How does a small protein hold a surface that mixes greasy side chains with charged ones? Covering nonpolar atoms is favorable, but burying a charge without a partner is costly. The target here is an AMP-dependent synthetase/ligase domain-containing protein from Antrihabitans stalactiti, and the binder is a helical miniprotein of 88 residues. Nothing is measured in a laboratory: every structure and outcome is a computed prediction.

Target sequence: MTTTTIQTQTAASFITTLTDASDIALPVELELWTNRLARLLMSLGAREGAPVAMVLTASVESLVSRSAITKTGATVVHGDSVAGQTIKVGVTTKSHRPALSNDIDWLLLDDLSTVRRYMTSSDAPVTAVERAQAA

Starting binder: MERYGISEEEVEEALKELEEGKEEYGLSAEGPFEFRFKVELARRARKDPDFLKRQRELYREFVKGEGELEEYFEKLFDYFERLIERRQ

A model of the two together, with the target as the first chain:
Amino acid sequence: MTTTTIQTQTAASFITTLTDASDIALPVELELWTNRLARLLMSLGAREGAPVAMVLTASVESLVSRSAITKTGATVVHGDSVAGQTIKVGVTTKSHRPALSNDIDWLLLDDLSTVRRYMTSSDAPVTAVERAQAA
Amino acid sequence: MERYGISEEEVEEALKELEEGKEEYGLSAEGPFEFRFKVELARRARKDPDFLKRQRELYREFVKGEGELEEYFEKLFDYFERLIERRQ
């Protein structure tokens, strides 16, 4: 019986707690997607201490996006505004975009141009050197 | 400028696969990650009858305490379990 609570803090933590190698492929692909998106976010200004807006329905998109923002060192902000802060970068979809602030550089996950951009990013683990250069 | 992981030709192929997969599998998705996740889930569940149960357990733990994400994955796995059960 595996009743012990597993700490699932990040996508990487999730993968490292797997005990059955036969199931690893799907969580590994999720990690690879997260690495690509993190690099795209860094190219747009996501970095340690920066707020990044996330307006997504609870879904695989929100899971991947939260993990990707965390990998950049940025802080997830739910919504398009936070009192006393300037938000420059955000992640959302076409359906949400019309109601959102025009002052944020929105990455639209379901836009073909966005898919093209993140697909050209490496899926290797994000390095400290890469994060430092984004700043 | 060369790619950092895949070529522009590979990007074009991936975009084509996304659109063809939506047509072939009849799946809906809000974006590319959800779509790809659903396709892989369906593909692997067809080959391994217990795959859905193992994946359900993993994601239940991964999103534990995440409210709306817990609901999302429970509904998603309920759907796929019914889908696979009918095809068996």

Each candidate is built from, and compared with, the best design so far, called the reference. Residues belong to the binder unless assigned to the target. Substitutions come in threes, so explanations are inferences.

## Candidate 1

What does Arg36→Phe + Glu40→Ala + Glu61→Gln do? It ranks about the same, and the reference stays. In a shifted pose, Phe36 on helix 2 keeps arginine's contact with target Trp33 and adds target Met119. Position 40 only grazes the target and position 61 has no steady contact, so these charges seem dispensable together.

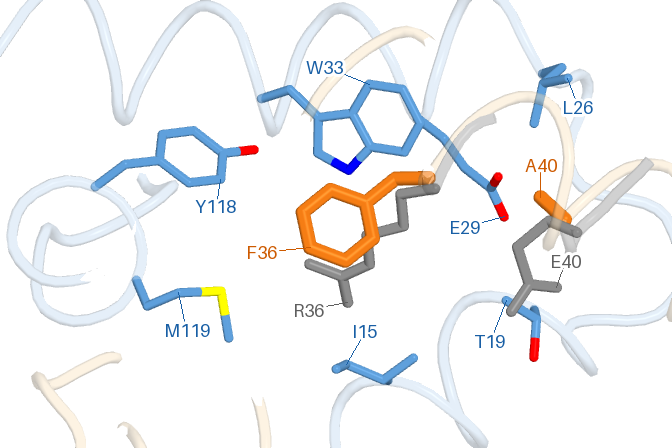
Arg36→Phe and Glu40→Ala near target Trp33, Met119 and Leu26, with the old binder overlaid on the new pose, old side chains gray, new ones orange and target residues blue. These views use one predicted model apiece and draw its polar contacts as dashes; a bond that most other predictions lack is treated as absent in the text.

## Candidate 2

How does Ile6→Phe + Phe37→Trp + Phe62→Met fare? The modelled interaction gets weaker. Trp37 still covers target Leu26, Trp33 and Val60, while Phe6, in the first loop, adds a backbone hydrogen bond to target Met119. On helix 3, however, Met62 gives up target Phe14 and Leu63. That loss or tryptophan's bulk may be responsible.

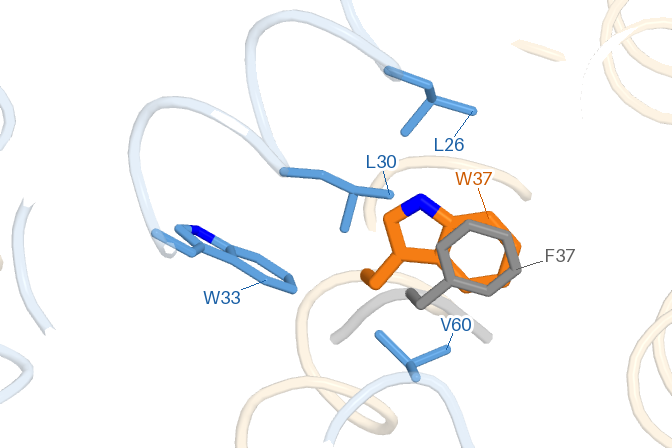
Phe37→Trp among target Leu26, Leu30, Trp33 and Val60.

## Candidate 3

What comes of Tyr4→Ser + Pro32→Leu + Phe33→Glu? Binding is far less likely, by the model, and no reliable pose emerges. In the reference, Tyr4 touches target Ser122 and Pro32 target Leu109. Phe33, early in helix 2, nestles among target Trp33, Leu37, Glu61, Val64, Leu109 and Tyr118. A carboxylate probably suits this largely nonpolar pocket poorly.

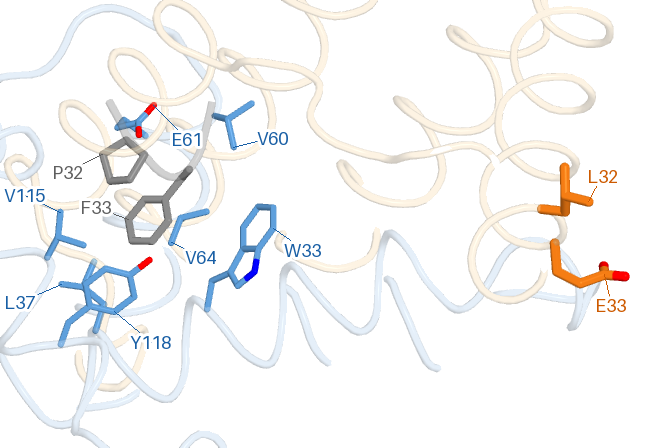
Phe33→Glu and Pro32→Leu, overlaid on the earlier pose, near target Trp33, Glu61 and Tyr118.

## Candidate 4

And Phe33→Leu + Glu40→Arg + Tyr72→Ala? This is expected to reduce affinity sharply, again leaving the pose uncertain. Leucine is nonpolar but lacks phenylalanine's broad face, and alanine removes the helix 4 ring that lies over target Ala58, Ser59 and Val60. Either loss could matter, and the charge reversal at 40 cannot be judged separately.

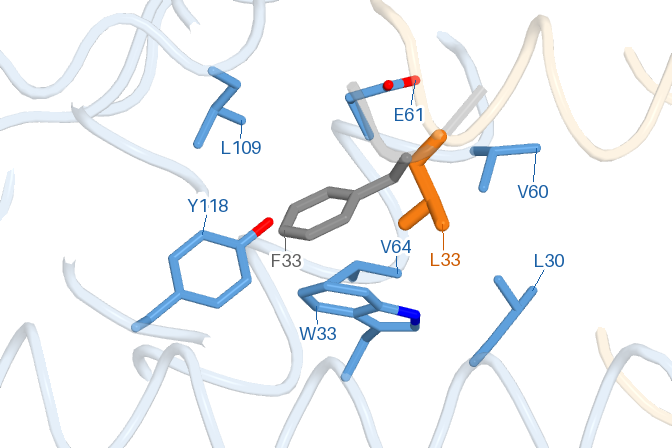
Phe33→Leu near target Trp33, Val64, Leu109 and Tyr118.

## Candidate 5

Where does Phe37→Glu + Phe62→Trp + Leu69→Tyr rank? Far worse, with no dependable placement on the target. Glu37 brings a charge to a position that faces nonpolar target Leu26, Trp33 and Val60, a plausible cause. The other substitutions enlarge side chains already resting on target Phe14 and Leu63 (position 62) and target Ala58 and Ser59 (position 69).

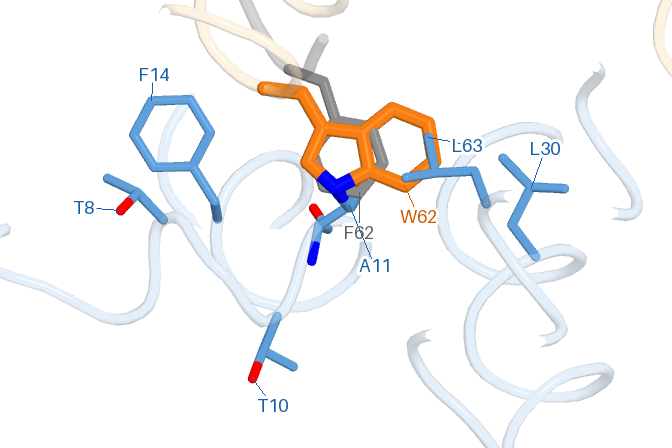
Phe62→Trp near target Phe14, Leu30 and Leu63.

## Candidate 6

What follows from Ile6→Ala + Gln55→Met + Glu66→Lys? Predicted binding is essentially unchanged, so the reference stands. Ala6 still touches target Met119 and adds a backbone hydrogen bond to it, while Met55 leans on target Asp23. Lys66, in a loop, trades the salt bridge with target Arg66 for contact with target Ile6. That bridge may be expendable, or its loss offset.

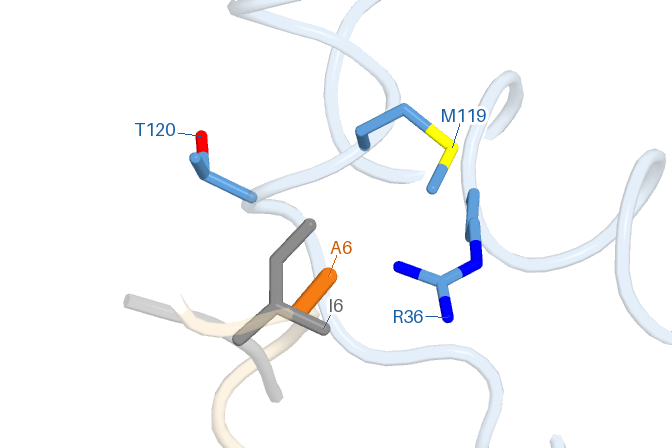
Ile6→Ala beside target Arg36, Met119 and Thr120.

## Candidate 7

What is the effect of Phe35→Leu + Leu58→Ile + Phe62→His? It is predicted to strengthen binding and becomes the reference. The pose shifts, and position 35 on helix 2, previously without a steady partner, meets target Ala11, Phe14 and Ile15. Ile58 moves from target Phe14 and Leu18 to target Pro27, His62 loses its packing, and Glu12 loses its salt bridge to target Arg116. The new nonpolar contacts may outweigh these losses.

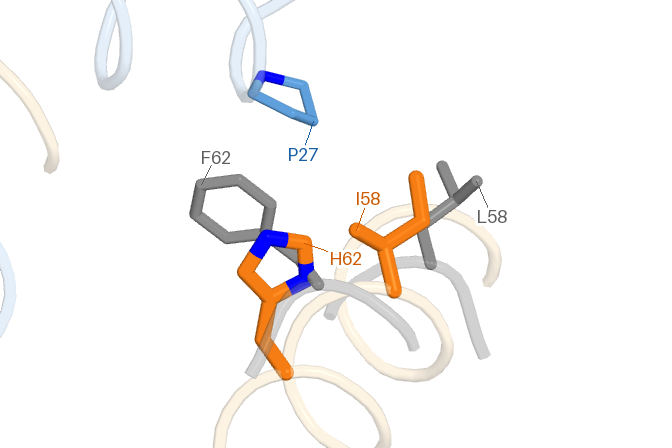
Phe62→His and Leu58→Ile with target Pro27, the old binder overlaid on the new pose.

## Candidate 8

How does Glu2→Lys + Ala14→Glu + Tyr79→Phe compare? It ranks better, and all three substitutions carry forward into the new reference. Glu14 on helix 1 reaches target Met119, where alanine had no steady contact. The pose shifts again: Ile6 packs against that methionine and bonds to its backbone, and Val11 returns to target Arg116. Neither Lys2 nor Phe79 holds a steady contact, so any contribution from them is probably indirect.

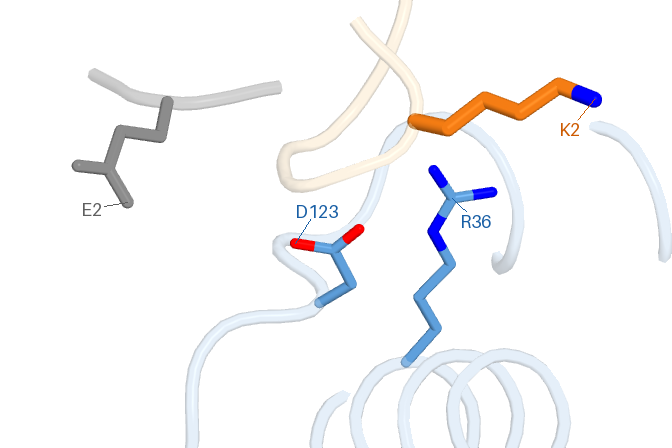
Glu2→Lys near target Arg36 and Asp123, the old binder overlaid on the new pose.

## Candidate 9

What happens with Leu15→Phe + Phe33→Leu + Phe37→Asn? The modelled interaction gets much weaker. Leu33 no longer reaches target Leu37, Leu109 or Tyr118, and Asn37 keeps only target Val60, abandoning target Leu26, Leu30 and Trp33. Phe15 fills out against target Leu112, Val115, Arg116 and Met119, but this apparently cannot replace the two rings on helix 2.

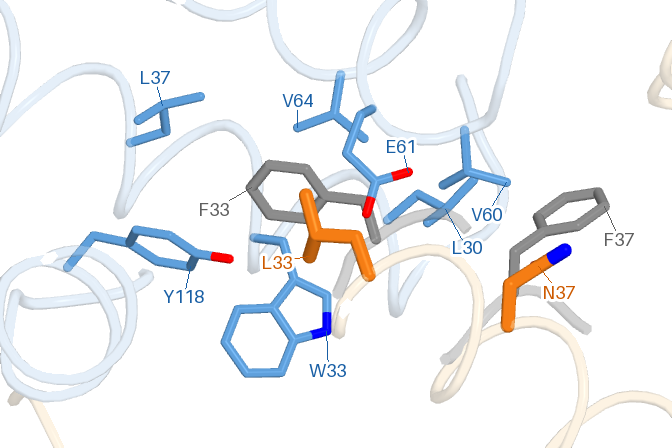
Phe33→Leu and Phe37→Asn near target Leu30, Trp33, Val60 and Tyr118.

## Candidate 10

What about Gly5→Glu + Pro32→Leu + Arg36→Leu? A large drop in affinity is expected. Leu32 keeps target Val115 and Tyr118 and gains a backbone hydrogen bond to target Glu61, but loses target Leu109. Leu36 still touches target Trp33. The pose shifts and Ile6 loses its backbone bond. Flexible glycine and rigid proline may both help shape the binder for this surface.

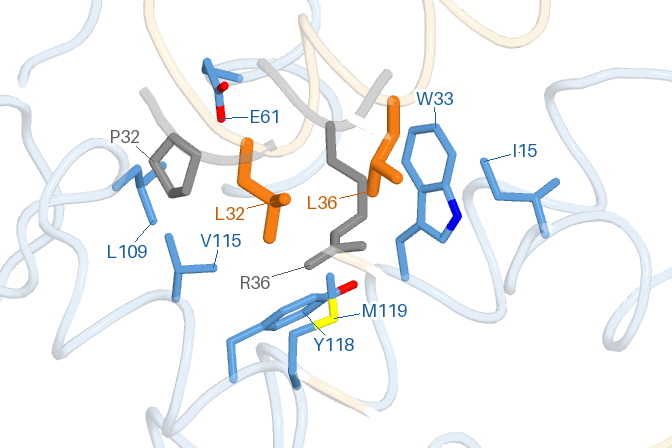
Pro32→Leu and Arg36→Leu near target Trp33, Leu109, Val115 and Tyr118.

## Candidate 11

How does the model treat Glu12→Met + Phe33→Trp + Glu68→Asp? It ranks this candidate far worse. Trp33 retains phenylalanine's partners and even hydrogen-bonds to target Tyr118, yet the pose moves and Ile6 and Glu14 lose interactions with target Met119. Met12 exchanges the salt bridge to target Arg116 for contact with target Leu112, while position 68 remains marginal. The larger ring may disturb the fit.

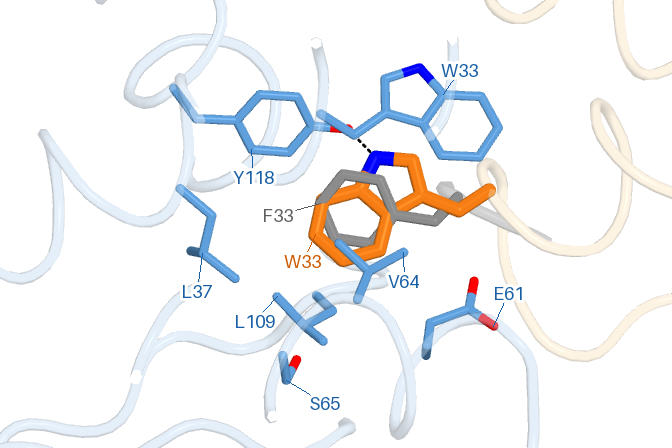
Phe33→Trp among target Trp33, Leu37, Val64 and Tyr118.

## Candidate 12

What does Glu8→Pro + Leu15→Thr + Glu34→Arg bring? It is predicted to weaken binding greatly. Arg34 turns a like-charge pairing with target Glu61 into a salt bridge, but loses the backbone hydrogen bond to it and the contact with target Val60. Positions 8 and 15 only skim the target in the reference, though proline and threonine could unsettle helix 1, whose Glu14 leaves target Met119.

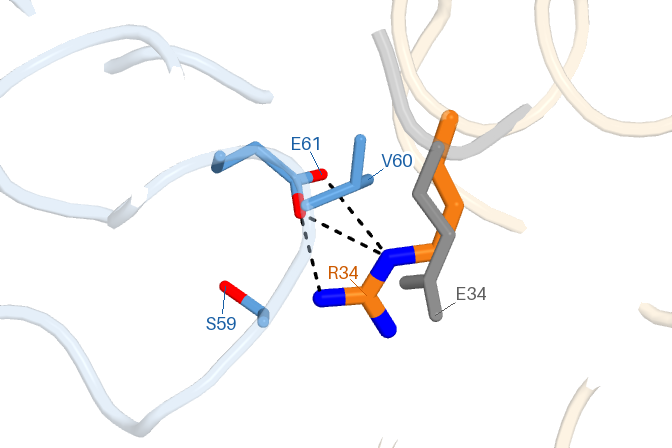
Glu34→Arg beside target Ser59, Val60 and Glu61.

## Candidate 13

Where does Tyr4→Lys + Ala14's successor Glu14→Phe + Glu66→Asp lead? The candidate is less likely to bind, by the model. Phe14 still touches target Met119, Asp66 still pairs with target Arg66, and position 4 remains peripheral, near target Ser122. Glu8 even gains a salt bridge with target Arg116. These contacts do not explain the decline.

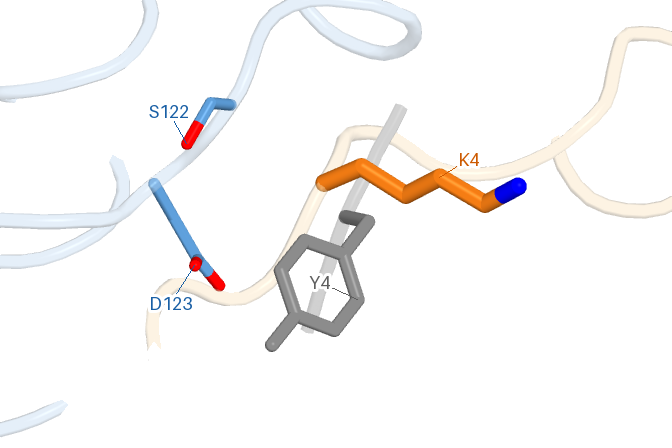
Tyr4→Lys near target Ser122 and Asp123.

## Candidate 14

What results from Phe33→His + Phe37→Trp + His62→Glu? Predicted affinity falls. His33 hydrogen-bonds to target Tyr118 but otherwise keeps only target Trp33, suggesting that a smaller, polar ring underfills the pocket. Trp37 loses target Trp33, and position 62 swaps target Phe14, which histidine touches in this reference, for target Leu63. The shifted pose also separates Ile6 from target Met119.

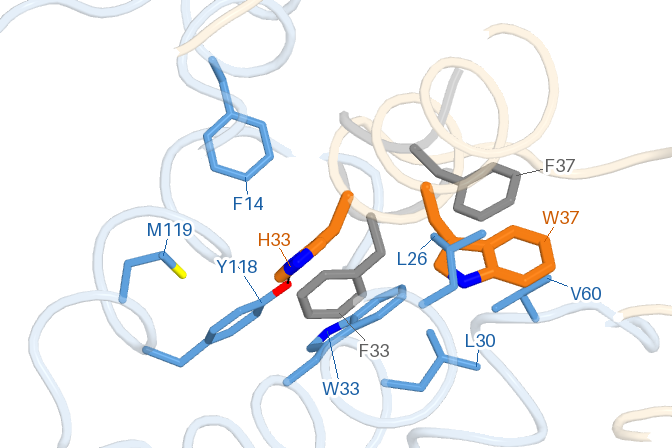
Phe33→His and Phe37→Trp near target Leu26, Trp33, Val60 and Tyr118.

## Candidate 15

How does Ile6→Trp + Phe51→Trp + Leu69→Ser perform? It ranks much worse. Trp6 preserves the backbone bond and adds target Arg36, but Trp51 on helix 3 leaves target Leu26, and Ser69 on helix 4 leaves target Ala58 and Ser59. As the pose shifts, Arg54 loses its salt bridge with target Asp23. These outer supports seem to matter collectively.

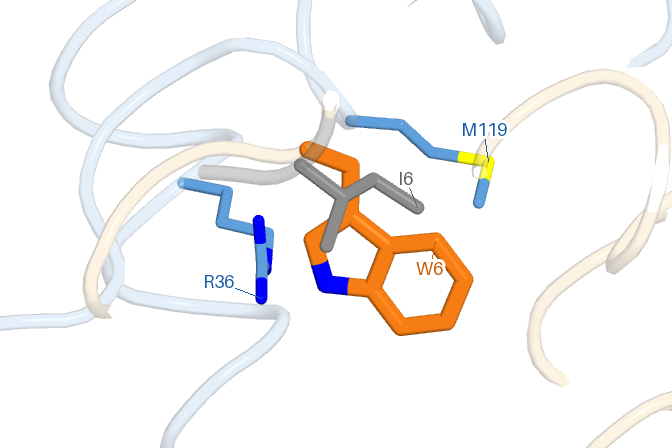
Ile6→Trp beside target Arg36 and Met119.

## Candidate 16

And with Phe33→Trp + Arg54→Asp + His62→Asp? The modelled interaction weakens sharply. Trp33 again keeps the pocket contacts and bonds to target Tyr118. Asp54 forfeits the salt bridge with target Asp23, which it would tend to repel, and Asp62 loses target Phe14. The two acids on helix 3 are plausible causes, although tryptophan may share the blame.

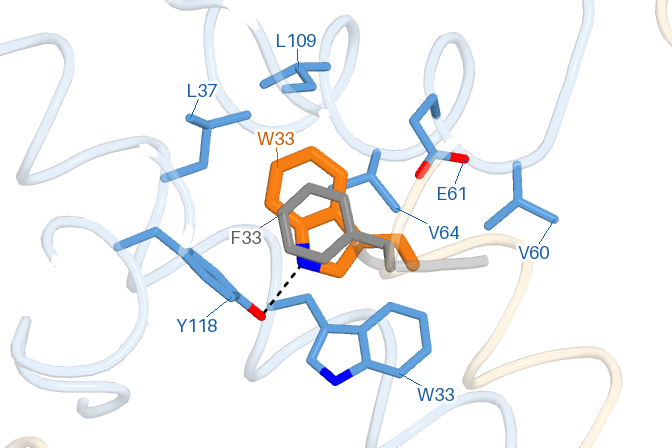
Phe33→Trp among target Trp33, Glu61, Leu109 and Tyr118.

## Candidate 17

What does Leu15→Lys + Phe37→Leu + Glu66→Arg change? It is expected to reduce affinity substantially. Leu37 merely brushes target Val60, where phenylalanine also covers target Leu26, Leu30 and Trp33. Lys15 and Arg66 bring positive charges close to target Arg116 and Arg66, respectively. Since the candidate with Lys66 holds level, the lost ring or Lys15 seems the likelier cause.

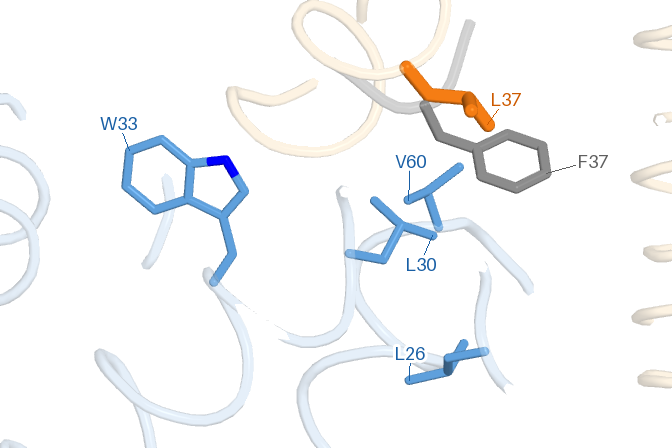
Phe37→Leu near target Leu26, Leu30, Trp33 and Val60.

## Candidate 18

How does Gly5→His + Arg44→Tyr + Ile58→Leu turn out? It ranks worse. Tyr44 on helix 2 touches target Ile24 in place of arginine's contact with target Ala25 and salt bridge to target Glu29. Leu58 loses target Asp23, isoleucine's partner in this reference. The pose shifts and, as with Glu5, Ile6 loses its backbone bond, hinting that the loop prefers glycine.

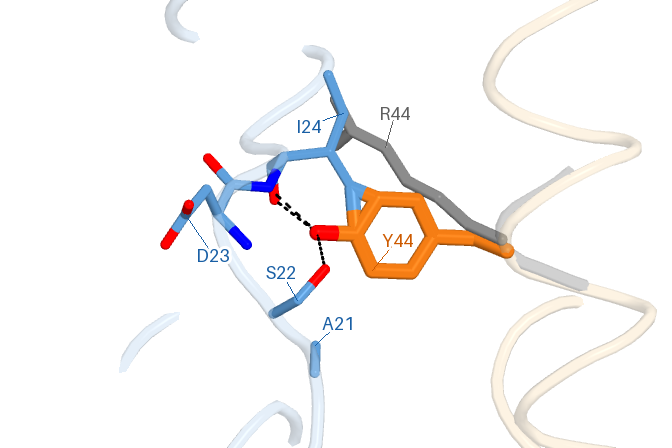
Arg44→Tyr near target Ser22, Asp23 and Ile24, the old binder overlaid on the new pose.

## The resulting design

Candidate 8 is the best overall, ranking far better than the start, with a confidently predicted interface. It carries Glu2→Lys + Ala14→Glu + Phe35→Leu + Leu58→Ile + Phe62→His + Tyr79→Phe. None is tested alone, and Leu35's contacts from candidate 7 do not persist in this pose.

Final binder: MKRYGISEEEVEEELKELEEGKEEYGLSAEGPFELRFKVELARRARKDPDFLKRQREIYREHVKGEGELEEYFEKLFDFFERLIERRQ

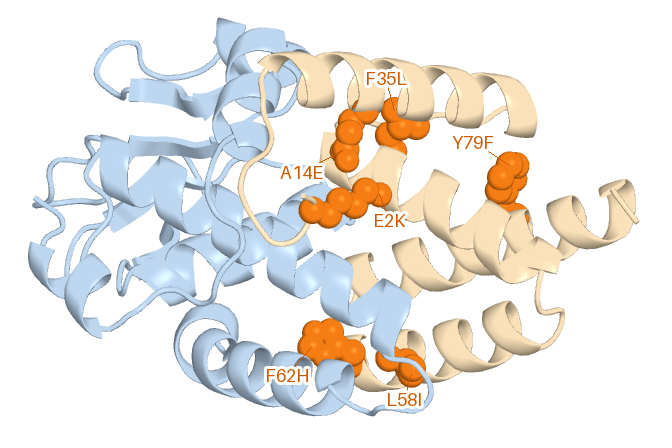
The final complex, with the target pale blue, the binder pale orange and side chains that differ from the start as orange spheres.

## What the target wants

The predictions favor two phenylalanines on helix 2: Phe33 in the pocket lined by target Trp33, Leu37, Val64, Leu109 and Tyr118, and Phe37 across target Leu26, Leu30, Trp33 and Val60. Every candidate replacing either ranks worse, whether the newcomer is smaller, larger or polar, though other substitutions always accompany it.

Around them, the predictions favor Pro32 and Glu34's backbone bond to target Glu61, with Gly5 beside Ile6's backbone bond to target Met119. Nonpolar or aromatic side chains suit position 51, over target Leu26, and positions 69, 72 and 73, along target residues 58 to 63. At the rim, Glu12, Arg44 and Arg54 complement target Arg116, Glu29 and Asp23, while Glu66's salt bridge looks less important.

By these predictions, avoid charges at 33 and 37, proline within helix 1, and like charges facing target Asp23 or Arg116. An added hydrogen bond or salt bridge is no reason to sacrifice the central nonpolar fit.